# Fitting a helical minibinder to a small GTPase

A protein surface that mixes exposed hydrophobic side chains with charges and backbone polar groups poses a double problem: a binder must cover the greasy parts while leaving the polar ones with water or a suitable partner. The site considered here, on a small monomeric GTPase from a chytrid fungus (Chytridiomycota incertae sedis), presented such a mixture across strand, loop and helix.

Target sequence: MVATTEAPANTSALEAKKVVVVGSASSGKSALVQRNKSSLKIWCCGGHERYRALLEQFFVGASAVILCFDMLSTQSFQELPFWYNEFKRNSPDALAIIVGTKSDDADSIKVPVQDALKQAKEWSVEFRAVSSKTGMNVTELFDHVMTNLP

Starting binder, 79 residues: SLNITPKEIRDFFKDYRDQKLEIEPLSKKQRKQFLKDFDKLMKDFNKLVKENGNKEYVTKKEYLEYAELFKRFVRKHQQ

Modelled complex:
Amino acid sequence: MVATTEAPANTSALEAKKVVVVGSASSGKSALVQRNKSSLKIWCCGGHERYRALLEQFFVGASAVILCFDMLSTQSFQELPFWYNEFKRNSPDALAIIVGTKSDDADSIKVPVQDALKQAKEWSVEFRAVSSKTGMNVTELFDHVMTNLP
Amino acid sequence: SLNITPKEIRDFFKDYRDQKLEIEPLSKKQRKQFLKDFDKLMKDFNKLVKENGNKEYVTKKEYLEYAELFKRFVRKHQQ
Repeated sequence: MVATTEAPANTSALEAKKVVVVGSASSGKSALVQRNKSSLKIWCCGGHERYRALLEQFFVGASAVILCFDMLSTQSFQELPFWYNEFKRNSPDALAIIVGTKSDDADSIKVPVQDALKQAKEWSVEFRAVSSKTGMNVTELFDHVMTNLP
Repeated sequence: SLNITPKEIRDFFKDYRDQKLEIEPLSKKQRKQFLKDFDKLMKDFNKLVKENGNKEYVTKKEYLEYAELFKRFVRKHQQ
């Protein structure tokens, strides 16, 4: 599901940039997108590497790519390299950021923050933990994306 | 083998259509042309599936043919 919002009165609606949120089916990307209150145009793309040729079309014109995984699911984190490679192949000039969802339940976390930070460093991108359930860090994430678009 | 059905491919096309119409501010003329071209994409896709034998799962070669139809459609409607 995609959230859409009107641009503020003193900006053009056509100035909004395309952001693609990608990740496994269980990554929490839909809930994250639904919390967007910014003027960003957010495309939500899921799937599996077997759909690669179709998936590449979602990246066309992307200014930013959010590489989304569920902090409660090691499998969703292990699938990130596929999404990272699709980003690099299709929109290498876009801003990329790794986002871990469902961070609100620290005792249930299966993907340590240290592992996510290591991956982010290896790819020279940032990592942010968010909670779509509580809203924690979601506004900051989208503000960061808006501020850092190429 | 890809283990992908034609229905799953149609669903990808429809998801793209729905997101484009929701997200992007298209004029009445642009929307009408986009939907006309989408209908043609679906007709062309269904014709190819039939010509390729109406298989439950597509081969890699067939999948790339279908993806090329989609790619051309997307490129025609880039902003």

None of these binders was made or assayed, and all structures and binding effects were computed. Each mutant carried one or more replacements in the working design, the best binder found up to that point.

In the starting model, the binder's first helix ran from Y51 and L54 of the target, past F58, to the strand bearing K41, W43 and C44. Its third helix lay against target A53, L54 and Q57.

## The first helix and the target's aromatic residues

Given E22Y, the mutant was expected to bind better than the starting design. Neither glutamate nor tyrosine held a steady contact with the target, so the local contacts did not explain the gain. Elsewhere, binder R75 settled against target V60, and binder F12 left target Y51. E22Y entered the working design.

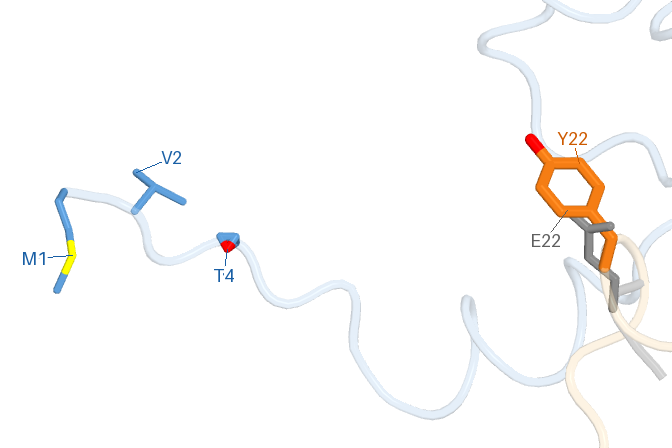
E22Y is shown with the old side chain in gray, the new one in orange, and target M1, V2 and T4 in blue. These views use one predicted model apiece and draw its polar contacts as dashes; the text counts only contacts that most of the models share.

With Q19H, the complex was predicted to form much less readily. The binder's glutamine had rested against target W43 and C44 and hydrogen-bonded to the C44 backbone. Histidine kept that bond and the W43 contact, but exchanged packing on C44 for target F58. The hydrogen bond alone was apparently insufficient, and a rigid ring may have fitted the strand less well than a flexible amide. Q19 was retained.

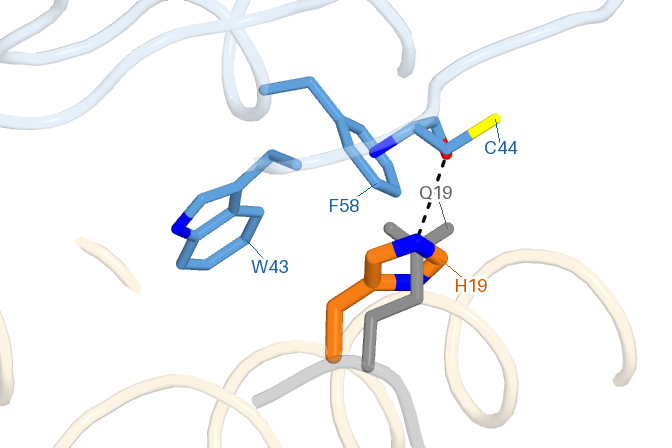
Q19H is shown with target W43, C44 and F58.

The Y16K mutant bound far worse in the model. Tyrosine had lain against target W43 and F58, whereas lysine found no lasting partner. The binder shifted, and its F12 and Q19 also lost contact with target F58 and W43, respectively. A charged chain was probably a poor substitute for a broad ring beside these aromatics, and Y16 stayed.

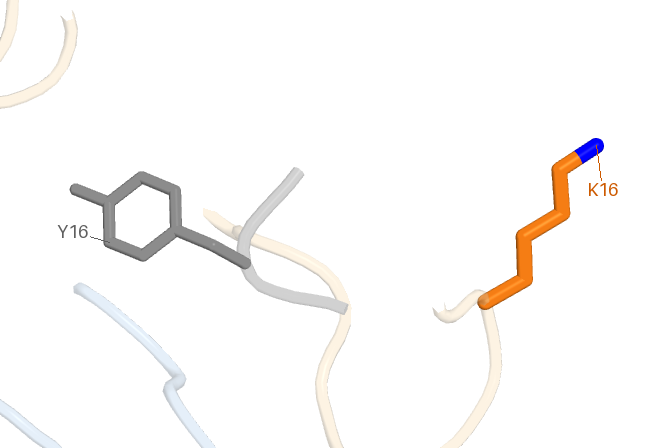
Y16K is shown with the old binder laid onto the new pose and no target residue near enough to draw.

The predicted effect of E8Q on binding was unfavorable. Both side chains, early in the first helix, only grazed target R50 and Y51, but the binder moved and its N3 lost a backbone hydrogen bond to R50. Removing the negative charge may have weakened a longer-range attraction to that arginine. E8 was kept.

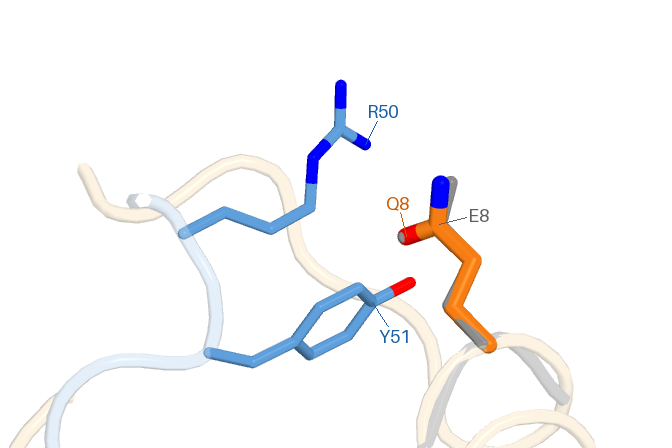
E8Q is shown with target R50 and Y51, the old binder laid onto the new pose.

Given I23V and H77N together, the mutant was expected to fall short of the working design. Binder I23, at the end of the first helix, had packed against target K41 and W43; in the shifted complex, valine only brushed I42 and C44. Position 77, in the third helix, had no steady target contact before or after. The loss could not be assigned to either replacement, and the pair was set aside.

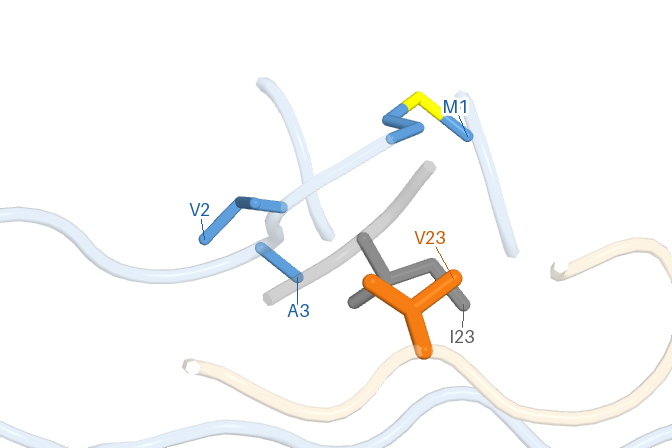
I23V is shown with target M1, V2 and A3, the old binder laid onto the new pose.

Upon the replacement F12V, the modelled complex formed far less readily. Phenylalanine had reached from the first helix to target L54, L55 and F58. Valine touched only Y51 and L54, and the binder slid into an arrangement that brought its L21 against target G46 and L55. Valine was hydrophobic but probably too short to span the patch as far as F58, and it was not adopted.

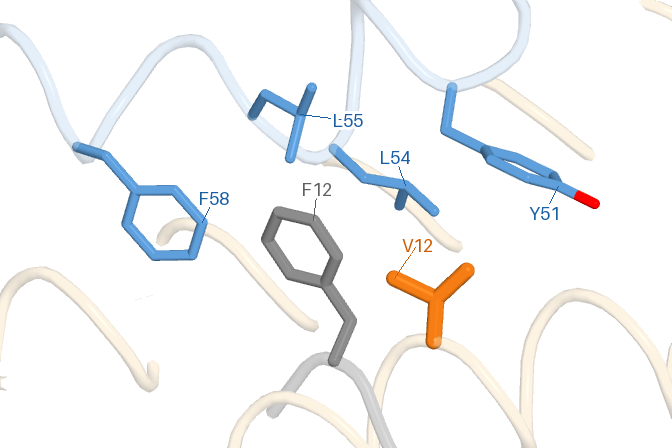
F12V is shown with target Y51, L54, L55 and F58.

For the mutant combining F12H and Q19R, predicted binding was far worse. No reliable arrangement of the complex emerged, so new contacts could not be read. A more polar ring among the target's leucines, or a long cation in place of the amide beside target C44, could each have been costly. Neither was kept.

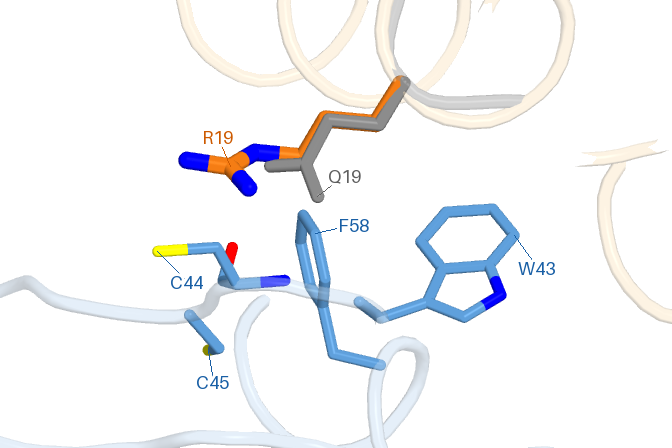
Q19R is shown with target W43, C44, C45 and F58, the mutant laid onto the earlier design's pose.

## Both helices around the target's helical segment

The computed effect of E8W with K71E was strongly unfavorable. Again the binder could not be placed with confidence. The pair put a bulky ring where an acid had been near target R50, and reversed the charge of a third-helix residue that had leaned on target Q57. Their separate effects remained unknown, and the working design was unchanged.

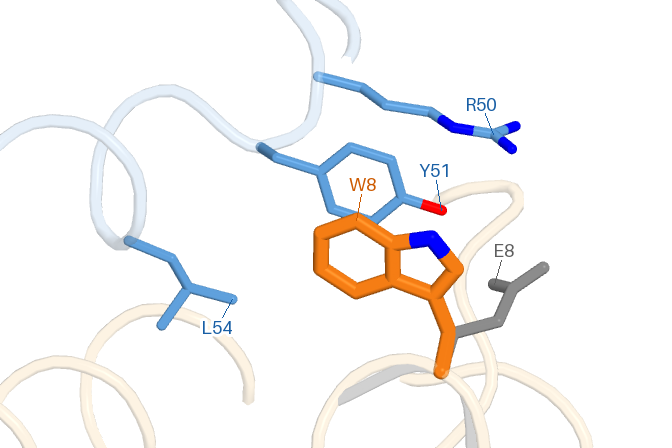
E8W is shown with target R50, Y51 and L54, the mutant laid onto the earlier design's pose.

Given L64M, the mutant was expected to bind less well than the working design. Leucine in the third helix had scarcely reached target A53, and the longer methionine packed against it. However, the binder shifted, and its I4, I9 and F12 came away from target Y51, L54 and F58, respectively. The local gain seemed to come at the expense of the first helix, so L64 stayed.

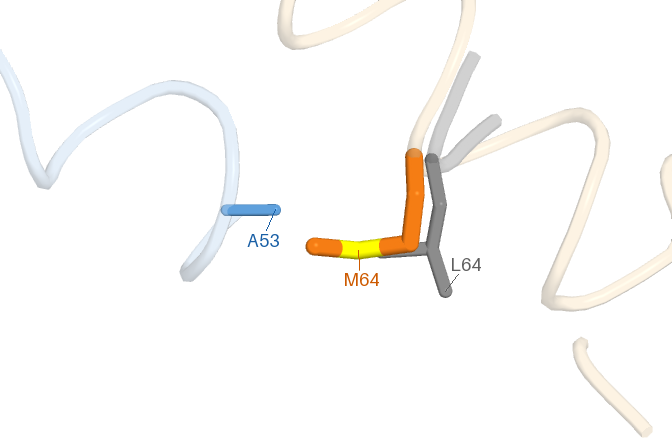
L64M is shown with target A53.

With Y16R and F70N, the complex was predicted to form much less readily. Arginine gave up the tyrosine's contact with target W43, instead touching C45 as well as F58 and bonding to the C44 backbone. In the third helix, asparagine exchanged packing against target L54 and Q57 for a bond to the L54 backbone. The binder moved, and its Q19 lost the bond to target C44. The new polar contacts apparently did not repay the lost aromatic packing, and both replacements were dropped.

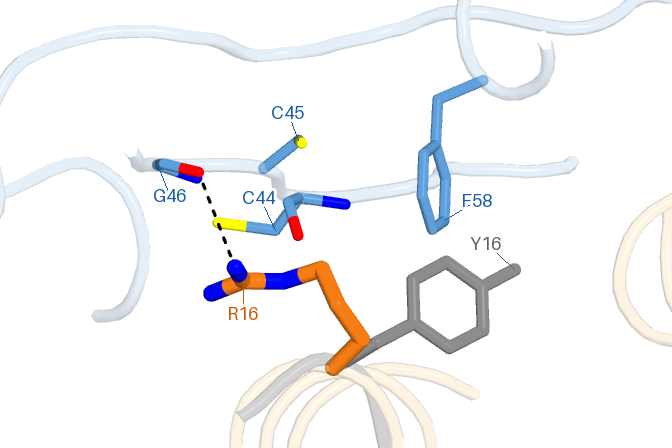
Y16R is shown with target C44, C45, G46 and F58, the old binder laid onto the new pose.

## The target's strand and neighboring F58

The D15N mutant bound about as well as the working design in the model. Aspartate and asparagine, similar in size, both only skimmed target F58 from the first helix. Charge alone seemed to matter little here, and the replacement was not carried forward.

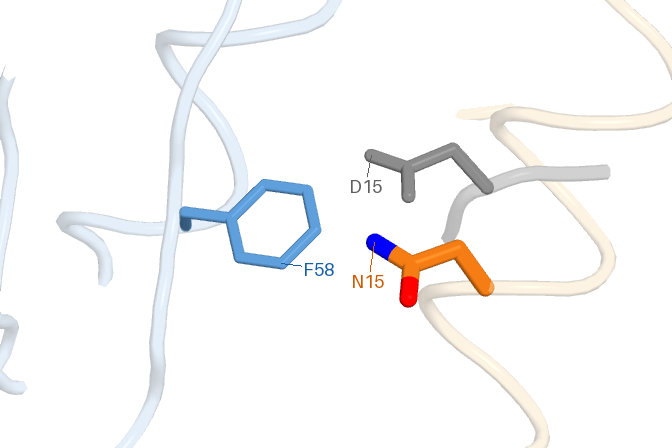
D15N is shown with target F58.

The predicted effect of Q19M was strongly unfavorable. Methionine still touched target W43, but lost both the packing and the backbone hydrogen bond at C44. As with Q19H, binder R75 also left target V60. Taken together, the two mutants suggested that glutamine's shape and its hydrogen bonding jointly suited the strand, and it was again retained.

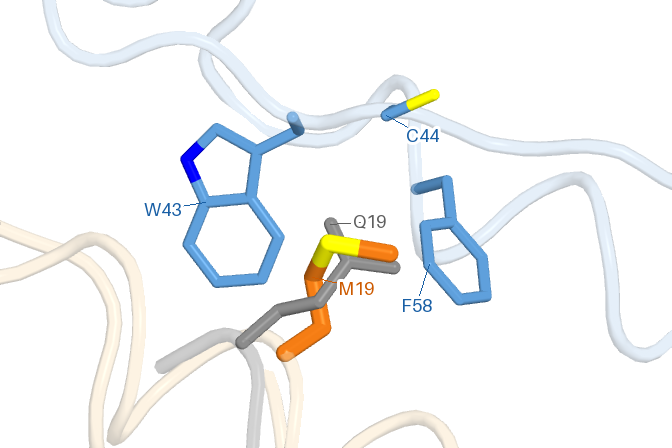
Q19M is shown with target W43, C44 and F58.

Given D15E and I23V, the mutant was expected to surpass the working design. Glutamate, one methylene longer than aspartate, now packed against target F58. Valine kept target K41 but released W43, which gained a hydrogen bond from binder E24. Because I23V had also appeared in a weaker mutant, its value may have depended on its companion, or D15E may have supplied the benefit; no mutant isolated either. Both entered the working design.

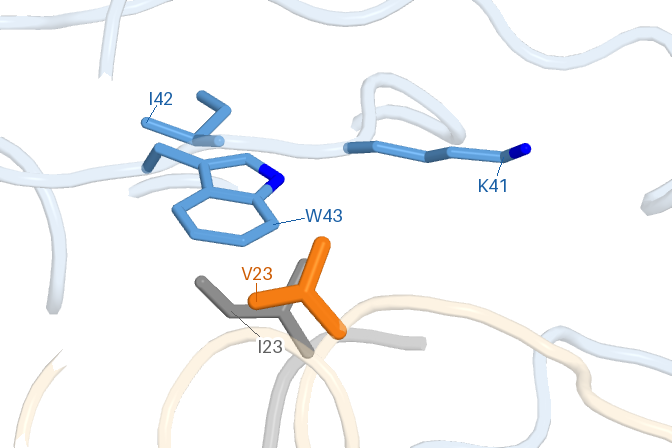
I23V is shown with target K41, I42 and W43.

## The surface around target A53 and L54

Upon the replacements E8L and A67I, the modelled complex formed far less readily. Leucine packed against target Y51, and isoleucine in the third helix reached L54 as well as A53. Yet the binder shifted, and its Y63 lost hydrogen bonds to the backbone of target R50 and Y51. Crowding at position 67 or loss of the acid at position 8 could have outweighed the added packing. The pair was discarded.

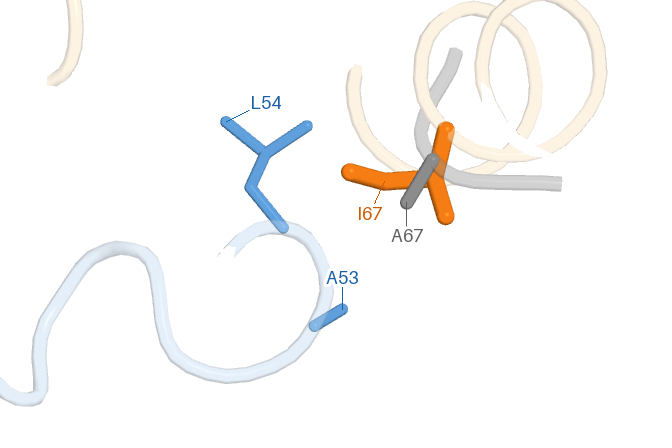
A67I is shown with target A53 and L54.

For the mutant carrying E24R and A67Q, predicted binding was far worse. Binder E24, in the loop after the first helix, had formed a salt bridge with target K41 and a hydrogen bond with W43. Arginine kept neither, and may have been repelled by the lysine. Glutamine at position 67 added packing on target L54 and hydrogen bonds to E56 and the A53 backbone, while binder Y63 lost its own bond to that backbone. Either replacement could have been responsible, and neither was kept.

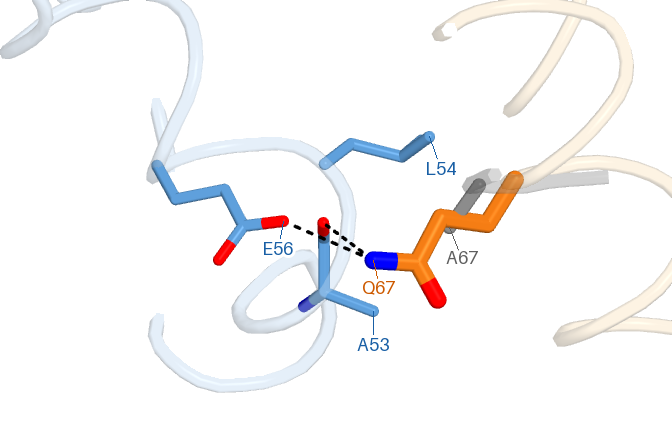
A67Q is shown with target A53, L54 and E56.

The computed effect of F12I with F13L was favorable. Isoleucine gave up target L55 but held Y51, L54 and F58, the last of which valine had failed to reach. Position 13 only grazed target L54 as either residue. Nearby, binder E8 gained a salt bridge to target R50 and packing on Y51, and binder N3 recovered its backbone bond to R50. The smaller side chains may together have let this end of the helix seat better. Both were adopted.

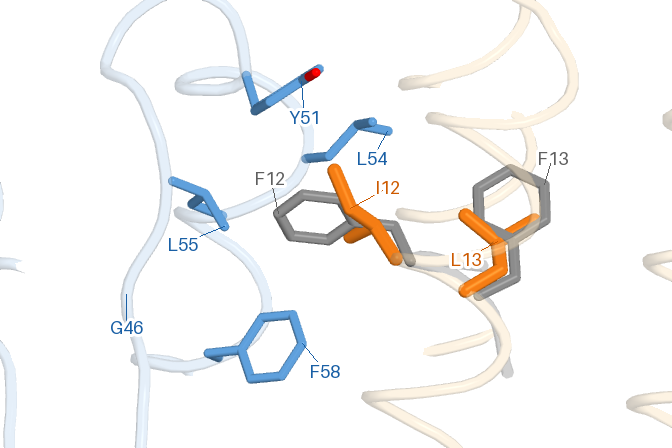
F12I and F13L are shown with target G46, Y51, L54, L55 and F58.

## The assembled interface

The best design overall carried F12I, F13L, D15E, E22Y and I23V. It was predicted to bind far better than the starting binder, and its interface was modelled with confidence.

Final binder: SLNITPKEIRDILKEYRDQKLYVEPLSKKQRKQFLKDFDKLMKDFNKLVKENGNKEYVTKKEYLEYAELFKRFVRKHQQ

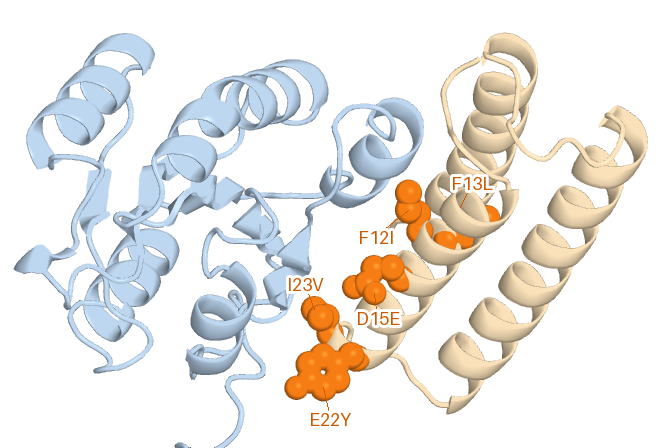
The final complex is shown with the target in pale blue, the binder in pale orange, and side chains that differ from the start as orange spheres.

The predictions favored a first helix that covered the target's hydrophobic ridge from Y51 to W43. This meant a nonpolar residue at binder position 12 long enough to reach target F58, an aromatic ring at 16 against W43 and F58, and glutamine at 19 to meet the C44 backbone. Glutamate at 15 and valine at 23 were favored as a pair, and tyrosine at 22 helped for no evident structural reason. At the ends of the ridge, the binder's acidic E8 and E24 complemented target R50 and K41.

On the third helix, the favored designs kept Y63 bonded to the target backbone, a small A67 against target A53, and F70 against target L54 and Q57, although none of these was varied alone. The predictions argued against cations at binder position 16, valine at 12, and removal of the glutamine at 19 or the acid at 8. Less directly, they also disfavored bulk at 67 and a positive charge at 24. Added local contacts often failed to improve predicted binding when established ones were lost elsewhere.